The target was a DUF2922 domain-containing protein from Clostridium, possibly a single domain of it, with the sequence: MEKTLSMKFIDEKGKKVNMSISEIKDDLTEEQISTLMDVILAKKAAFKLDDPLVAKDSAQIVERTVNEVYKA

The starting binder was a nanobody of 122 residues: QVQLVESGGGVVQAGGSLRLSCAASGSDSFRVFMAWYRQAPGNVRRLVAAILLDGITLNYEDSVRGRFTISRDNAENTVSLQMNSLKPEDTAIYYCNVRAFNFELLKASESWGQGTQVTVSS

The two are predicted to dock like this:
């Protein structure tokens, strides 16, 4: 089972910016995820100035399961 | 703490190419952002290029855009800077920078390499 953390931020123009991490731990808490997003949000010198991030929007853990129903 | 080892610097003629590499190691659990900075004599250290955790979100200083390419390899915990069409004004000490996040401690950290000299002769 592969889990992906999908995080969305809001830039200064109000657009949503998505960032994702693959192969995350099964047991990340809301606090851990929110704190990571705060770290990303605070690092404005690392982003080109055309659209700085100004807020957190949301985060989702996306799980993908593949069940093979036929194999020759 | 993240420990950083830079390589790939040297002396090259104008128009030439170099590839810098930075290997990250240590106990930090997650590398949020990796970047290259440079410092020419008598100047402040300035951002050259940065790459975020998704490997897609990139930022370049205007003077290097189109000539330099930053990339990261999460499996090898490395960040690289491909420098093409080098100019004498690119002469500087290049520093690797990593910001990491420890999920268990809820703590961010920042690490710098010792620097690698790039000299571009005319």
């Amino acid at each position: 089972m592969e889990k992906t953390l999908s995080m969305k931020f809001i830039d200064e123009k109000g657009k949503k910016v998505n960032m994702s991490i693959s192969e995350i731990k099964d047991d990340l808490t809301e606090e851990q995820i929110s704190t990571l997003m705060d770290v990303i949000l605070a690092k404005k010198a690392a982003f080109k100035l055309d659209d700085p991030l100004v807020a957190k929007d949301s985060a989702q853990i996306v799980e993908r399961t593949v069940n093979e129903v036929y194999k020759a | 703490q993240v420990q950083l080892v830079e390589s790939g610097g040297g002396v090259v003629q104008a128009g030439g190419s170099l590839r810098l590499s930075c290997a990250a190691s240590g106990s930090d659990s997650f590398r949020v952002f990796m970047a290259w900075y440079r410092q020419a004599p008598g100047n402040v250290r300035r951002l050259v290029a940065a790459i975020l955790l998704d490997g897609i979100t990139l930022n370049y200083e205007d003077s290097v855009r189109g000539r330099f390419t930053i990339s990261r390899d999460n499996a090898e915990n490395t960040v690289s800077l491909q420098m093409n069409s080098l100019k004498p004004e690119d002469t500087a000490i290049y520093y690797c920078n990593v910001r990491a996040f420890n999920f268990e401690l809820l703590k961010a950290s920042e690490s710098w390499g010792q620097g690698t000299q790039v000299t571009v002769s005319s």

The site combined a helical surface, running from target Glu31 to Phe47, with strand residues such as Met19 and Ile21 and loop residues such as Lys25 and Lys48 to Asp50. The nanobody approached it mainly through its three binding loops, CDR1, CDR2 and CDR3. Residues are numbered sequentially along each chain rather than by an antibody scheme, and substitutions always refer to the binder. All structures and binding effects described here were computed, not measured. Each mutant was made from, and compared with, the best design so far, called the template.

Phe101→Leu, in CDR3, was computed to be unfavorable. The phenylalanine had rested against target Thr35, Leu36 and Val39, and the mutant could not be placed reliably on the target. Leucine is hydrophobic too, so the helix probably needed the reach or broad face of a ring. The starting design remained the template.

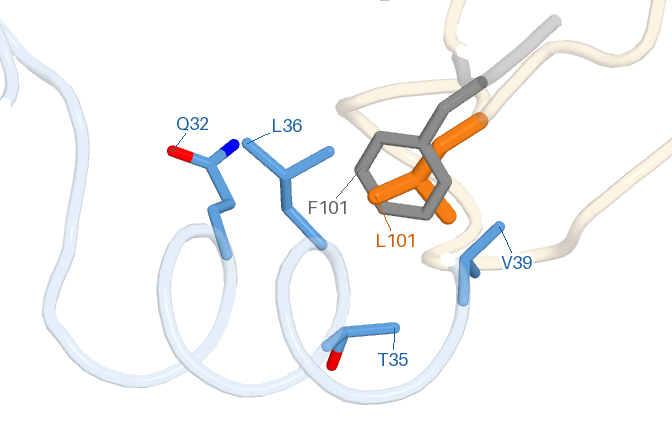
Phe101→Leu is shown by target Thr35, Leu36 and Val39, with the old side chain gray, the new one orange and target residues blue. In every panel, a dashed line is a polar contact in that particular model; the text counts only contacts that most of the models share.

Arg99→Asp, also in CDR3, was predicted to stabilize the complex. The arginine had held its positive charge close to that of target Lys43, whereas the aspartate formed a salt bridge with the lysine. Relief of the repulsion was a likely source of the gain, which came even though binder Phe33 and Asn59 lost contact with target Ala46. This mutant became the template.

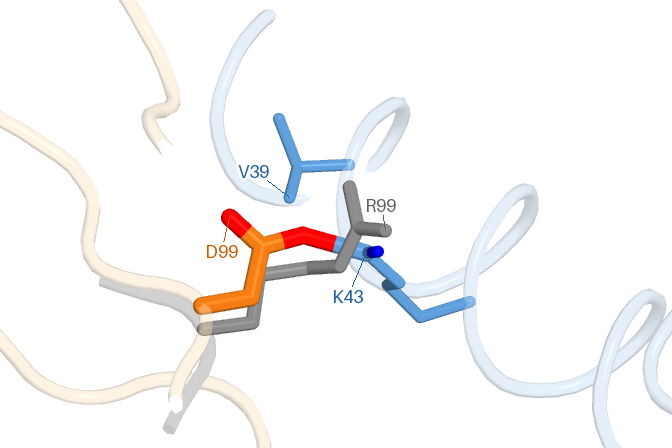
Arg99→Asp is shown with target Val39 and Lys43.

The pair Phe33→Trp/Phe101→Asp was computed to be strongly unfavorable. Phe33, in CDR1, had touched target Lys43 and Phe47, and Phe101 had covered the helix around Leu36; the mutant had no dependable binding position. Tryptophan may have been too bulky, and aspartate brought a charge to a largely nonpolar patch, but their effects could not be separated.

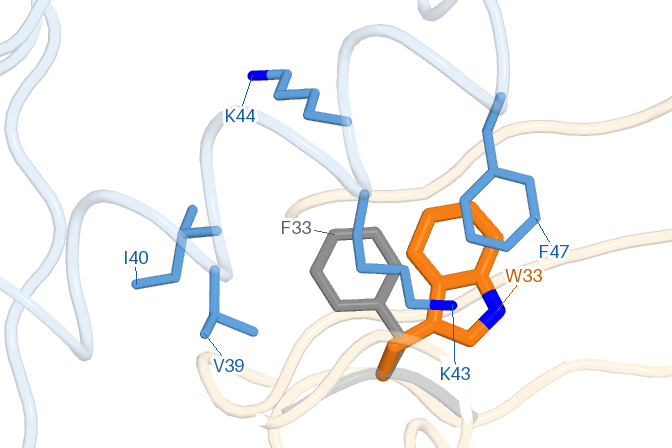
Phe33→Trp, laid onto the template's pose, is shown with target Lys43, Lys44 and Phe47.

In CDR2, Leu53→Phe/Thr57→Asn was computed to be favorable. Phe53 kept the leucine's contacts with target Ile21 and Ile40 and also reached Met19. Asn57 exchanged the threonine's contact with target Leu49 for a hydrogen bond to Lys44. Nearby, binder Phe33 and Leu52 came against Leu49, and the backbone of binder Leu58 bonded to target Asp50. Wider hydrophobic coverage and the new polar contacts could both have helped, and the two substitutions entered the template together.

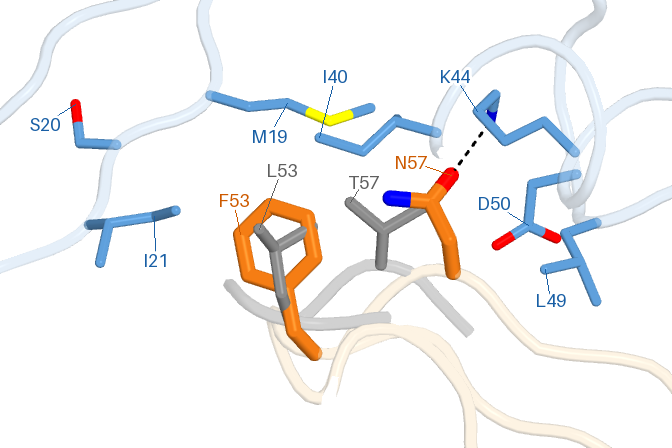
Leu53→Phe/Thr57→Asn is shown with target Met19, Ile21, Ile40, Lys44 and Leu49.

Asp99→Lys/Phe103→Leu, both in CDR3, was predicted to destabilize the complex greatly. Lys99 lay against target Lys43 and Phe47, putting a like charge where the salt bridge had been. Leu103 still touched target Leu28 and Leu36 and kept the backbone hydrogen bond to Gln32, but lost the ring's close fit against that glutamine. Either change might have been costly.

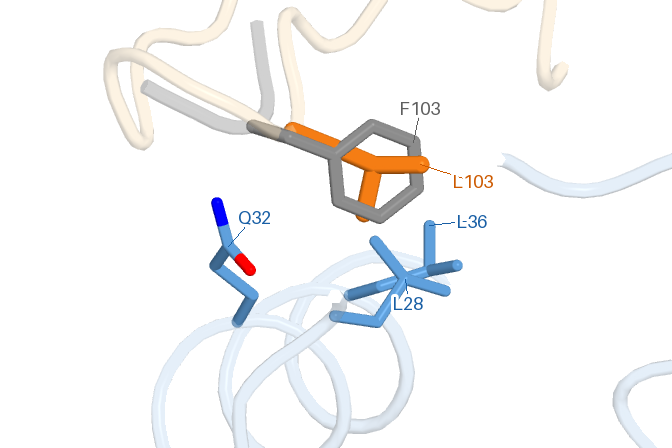
Phe103→Leu is shown with target Leu28, Gln32 and Leu36.

On its own, Phe103→Leu was computed to be strongly unfavorable as well. The backbone hydrogen bond again survived, and this time the leucine touched target Leu28 and Gln32 but missed Leu36. In neither mutant did it span the whole patch, which suggested that a side chain as large as phenylalanine was needed. Because this substitution sufficed for a large loss, the cost of Lys99 remained unknown.

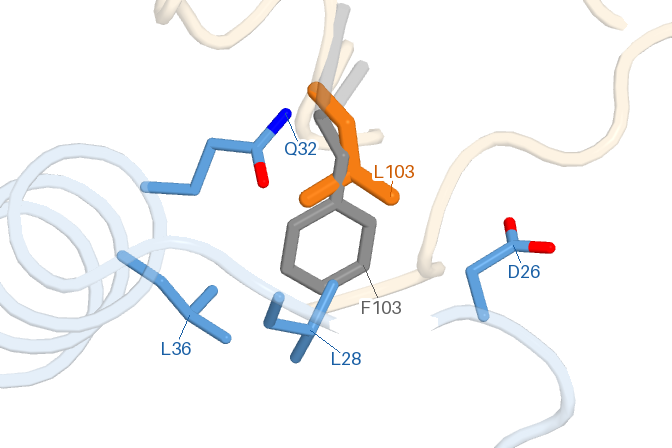
Phe103→Leu is shown among target Asp26, Leu28, Gln32 and Leu36.

A large destabilization was predicted for Phe33→Asp. The ring had sat against target Lys43, Phe47 and Leu49, and with aspartate no trustworthy arrangement of the complex emerged. A nearby lysine might seem to invite an acid, but the penalty for burying a carboxylate beside Phe47 and Leu49 probably outweighed any attraction.

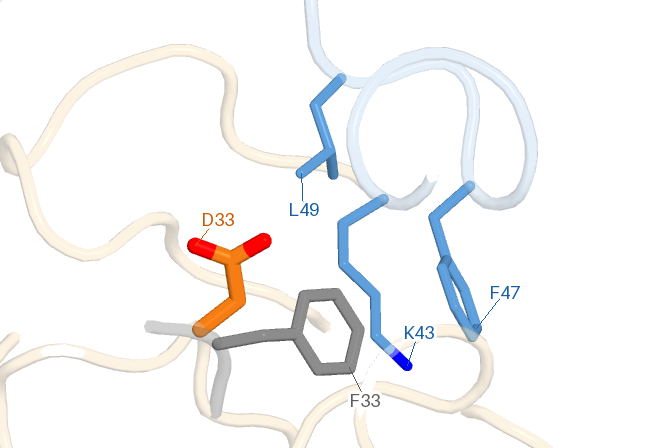
Phe33→Asp, laid onto the template's pose, is shown with target Lys43, Phe47 and Leu49.

Phe30→His/Leu52→Ile, spanning CDR1 and CDR2, was computed to be very unfavorable. Phe30 had leaned on target Ile21 and Leu36, whereas the more polar histidine only grazed Ile21 and Ile24. Ile52 met target Phe47 in place of the leucine's partners, Met19, Lys44 and Leu49, and the whole binder shifted. Isoleucine branches closer to the backbone than leucine and may have fitted differently, although neither substitution was tested alone.

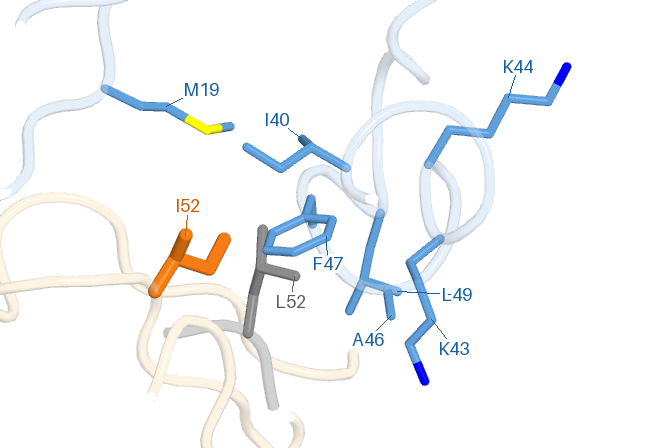
Leu52→Ile is shown with target Met19, Lys44, Phe47 and Leu49.

The CDR2 mutant Ala50→Leu/Asn59→Trp was predicted to destabilize the complex severely. Ala50 had only brushed target Leu49, and the larger leucine reached Phe47. However, Asn59 had hydrogen-bonded to the backbone of target Phe47 and Lys48, and tryptophan found no lasting contact. Binder Leu58 also lost its bond to target Asp50. Lost polar anchoring, crowding at position 50, or both could have been responsible.

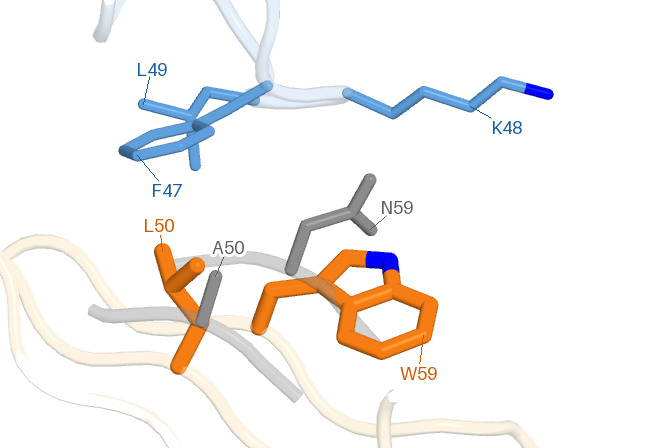
Ala50→Leu/Asn59→Trp is shown with target Phe47, Lys48 and Leu49.

Val32→Leu, in CDR1, was computed to be unfavorable. The valine had made only glancing contact with target Leu36, Val39 and Ile40, and leucine pressed more fully against the latter two. Yet binder Phe30 lost Leu36, and binder Leu58 lost its bond to Asp50. The extra bulk seemed to improve local contact at its neighbors' expense.

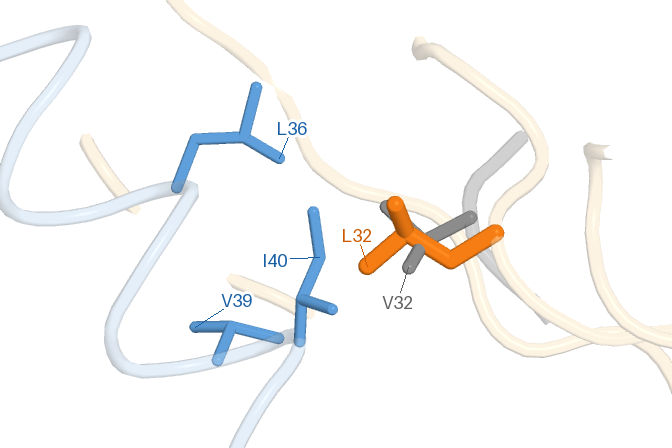
Val32→Leu is shown with target Leu36, Val39 and Ile40.

Destabilization was also predicted for Phe53→Tyr/Leu58→His, in CDR2. Tyr53 hydrogen-bonded to the backbone of target Ser20 and still touched Ile21, but gave up Met19 and Ile40. His58 lacked the leucine's backbone bond to target Asp50 and hardly met that loop. The new hydrogen bond apparently did not repay the combined losses.

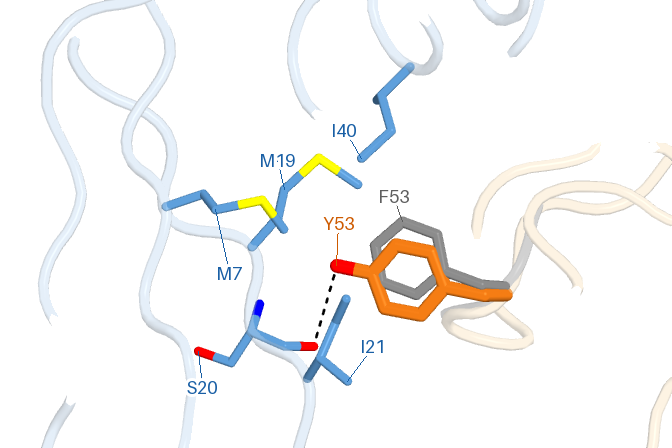
Phe53→Tyr is shown with target Met19, Ser20, Ile21 and Ile40.

Phe101→Ala/Leu106→Ala, in CDR3, was computed to be highly unfavorable. Ala101 still touched target Thr35 and Leu36 but could not reach Val39. Leu106 had covered target Glu31, Gln32 and Thr35, while alanine retained only the Glu31 contact and made a backbone hydrogen bond to Thr35. A new salt bridge between binder Asp28 and target Lys25 did not rescue the mutant. Shortening both side chains probably left too much of the helix uncovered.

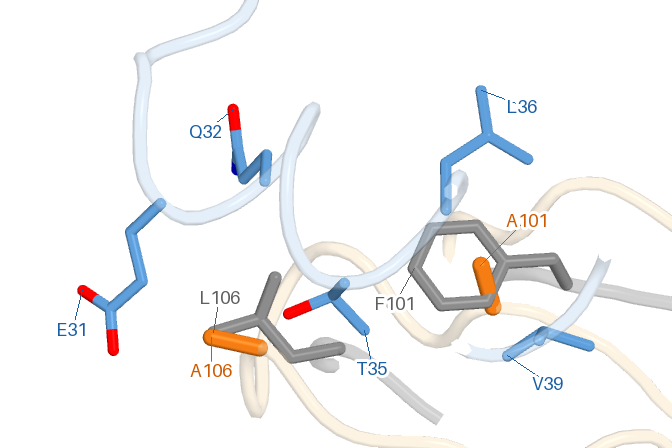
Phe101→Ala/Leu106→Ala is shown with target Glu31, Gln32, Thr35, Leu36 and Val39.

Phe33→Met/Ala108→Pro was predicted to leave stability about the same. Methionine preserved the contacts with target Lys43 and Phe47, though not Leu49, and Pro108, in CDR3, lost the alanine's contact with target Val39. Unless opposing effects had canceled, position 33 accepted a nonaromatic hydrophobic residue and the contact at 108 mattered little. The template was retained.

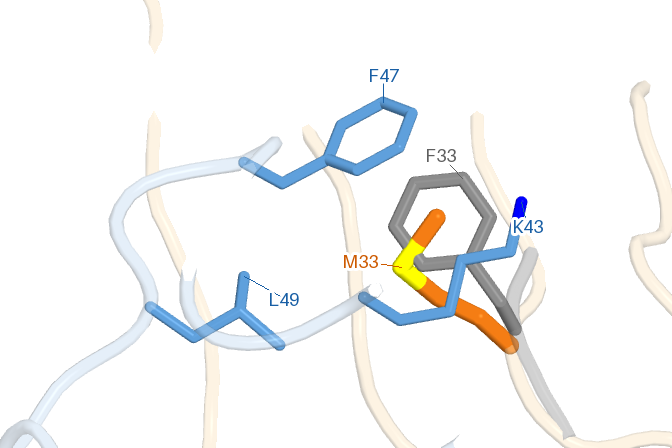
Phe33→Met is shown with target Lys43, Phe47 and Leu49.

Phe33→Leu/Phe101→Tyr was predicted to stabilize the complex. Of the phenylalanine's target partners, Leu33 kept only Phe47, but binder Val32 now met target Ile40, binder Ala50 met Phe47, and binder Asn57 met Leu49. Tyr101 preserved the ring's contacts with target Thr35, Leu36 and Val39 and added a hydrogen bond to the backbone of Gln32. This mutant alone could not show which change mattered, and both were carried into the new template.

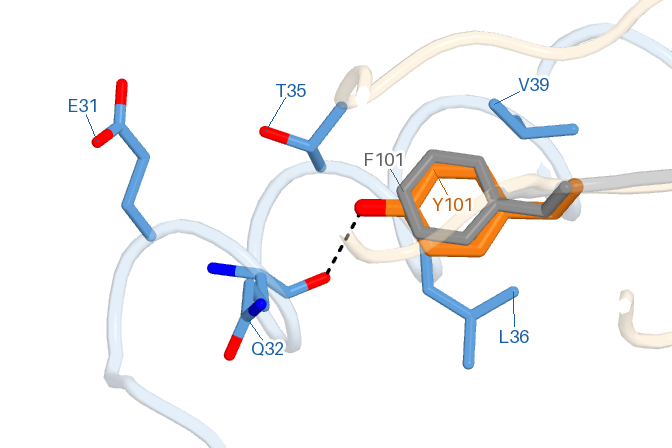
Phe101→Tyr is shown with target Gln32, Thr35, Leu36 and Val39.

Leu33→Ser/Phe53→Gly was computed to be strongly unfavorable. It removed the hydrophobic side chains that had faced target Phe47 on one side and Met19, Ile21 and Ile40 on the other, and the binder no longer settled into a credible position. Loss of buried surface was a plausible cause, and glycine may also have loosened CDR2.

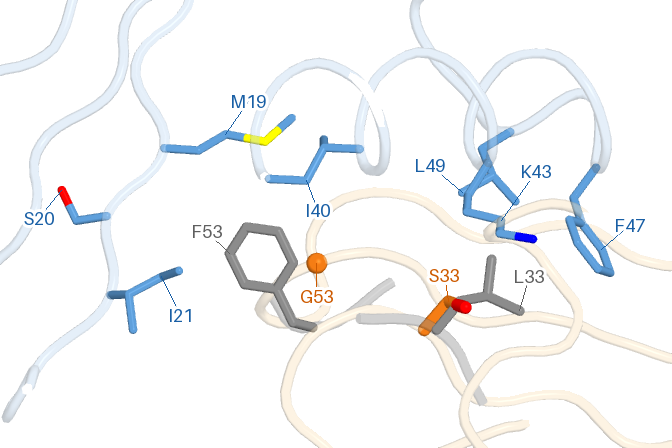
Leu33→Ser/Phe53→Gly, laid onto the template's pose, is shown with target Met19, Ile21, Ile40 and Phe47.

For Asp99→Thr/Tyr101→Phe, the computed effect was roughly neutral. Thr99 still touched target Lys43 but could not form a salt bridge, and binder Glu110 formed one instead. Phe101 kept the helix contacts without the hydrogen bond to target Gln32. Position 99 therefore seemed not to require an acid, at least with another nearby, and the earlier gain there may have come largely from removing arginine. The template stayed as it was.

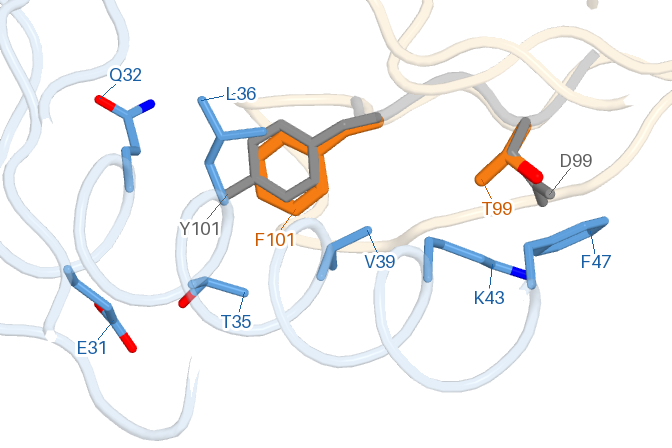
Asp99→Thr/Tyr101→Phe is shown with target Gln32, Thr35, Leu36, Val39 and Lys43.

The reversion Leu33→Phe was predicted to destabilize the complex. The ring regained target Lys43 and Leu49 alongside Phe47, but binder Ala50 lost Phe47, binder Asn57 lost Leu49, and a hydrogen bond between the backbones of binder Leu58 and target Asp50 disappeared. Leucine was thus favored despite touching less of the target itself, probably because it let CDR2 sit closer.

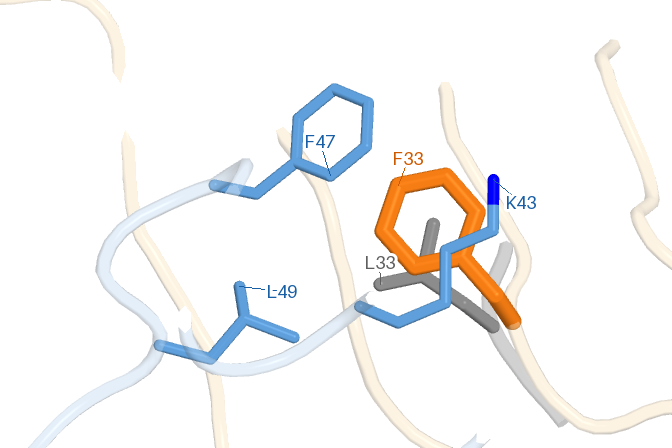
Leu33→Phe is shown with target Lys43, Phe47 and Leu49.

Tyr101→Phe alone was computed to make little difference. The ring stayed against target Thr35, Leu36 and Val39, and only the hydrogen bond to Gln32 was lost. The hydroxyl appeared dispensable, and the two reversions together pointed to Leu33 as the source of the gain from Phe33→Leu/Phe101→Tyr. The template kept Tyr101.

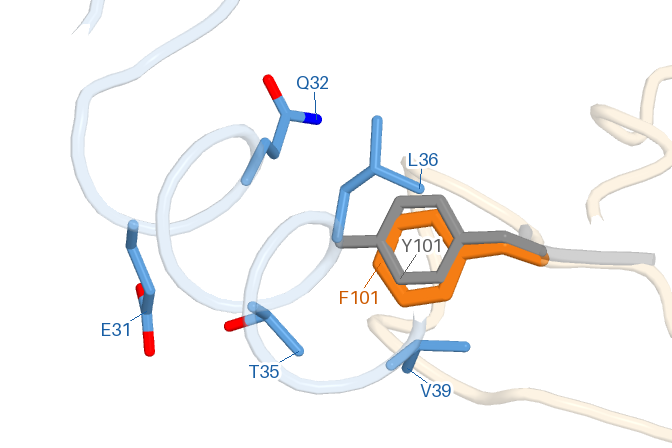
Tyr101→Phe is shown with target Gln32, Thr35, Leu36 and Val39.

The best design overall carried Phe33→Leu/Leu53→Phe/Thr57→Asn/Arg99→Asp/Phe101→Tyr. It was predicted to form a far more stable complex than the starting nanobody, with a confidently modelled interface, and its sequence was: QVQLVESGGGVVQAGGSLRLSCAASGSDSFRVLMAWYRQAPGNVRRLVAAILFDGINLNYEDSVRGRFTISRDNAENTVSLQMNSLKPEDTAIYYCNVDAYNFELLKASESWGQGTQVTVSS

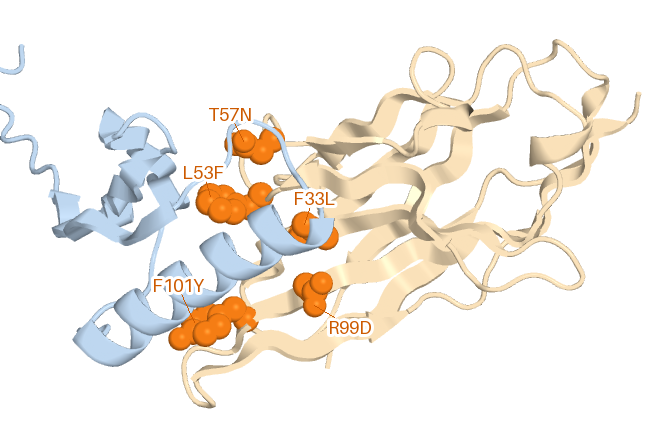
The whole final complex is shown with the target pale blue, the binder pale orange and the side chains that differ from the start as orange spheres.

The predictions favored a binder that covered the target's hydrophobic surface with side chains of well-matched size. Over target Leu28, Gln32, Thr35, Leu36 and Val39, they favored aromatic rings in CDR3: phenylalanine or tyrosine at binder position 101 and phenylalanine at 103, with leucine a poor replacement at either. Facing target Phe47, position 33 did best with a medium-sized hydrophobic residue, leucine. Near target Lys43, position 99 was better acidic or neutral than positively charged.

Evidence from paired substitutions, and therefore less certain, supported binder Phe30, Leu52 and Phe53 over the patch around target Met19 and Ile21, and Leu106 against the helix. It also supported Asn57 and Asn59 as hydrogen-bonding partners for target Lys44 and the backbone of Phe47 and Lys48. The predictions argued against charge at position 33, against enlarging Val32, and against trimming the large hydrophobic side chains to alanine or glycine. An added contact or hydrogen bond was no guarantee of a computed gain, especially when neighboring residues lost their own hold on the target.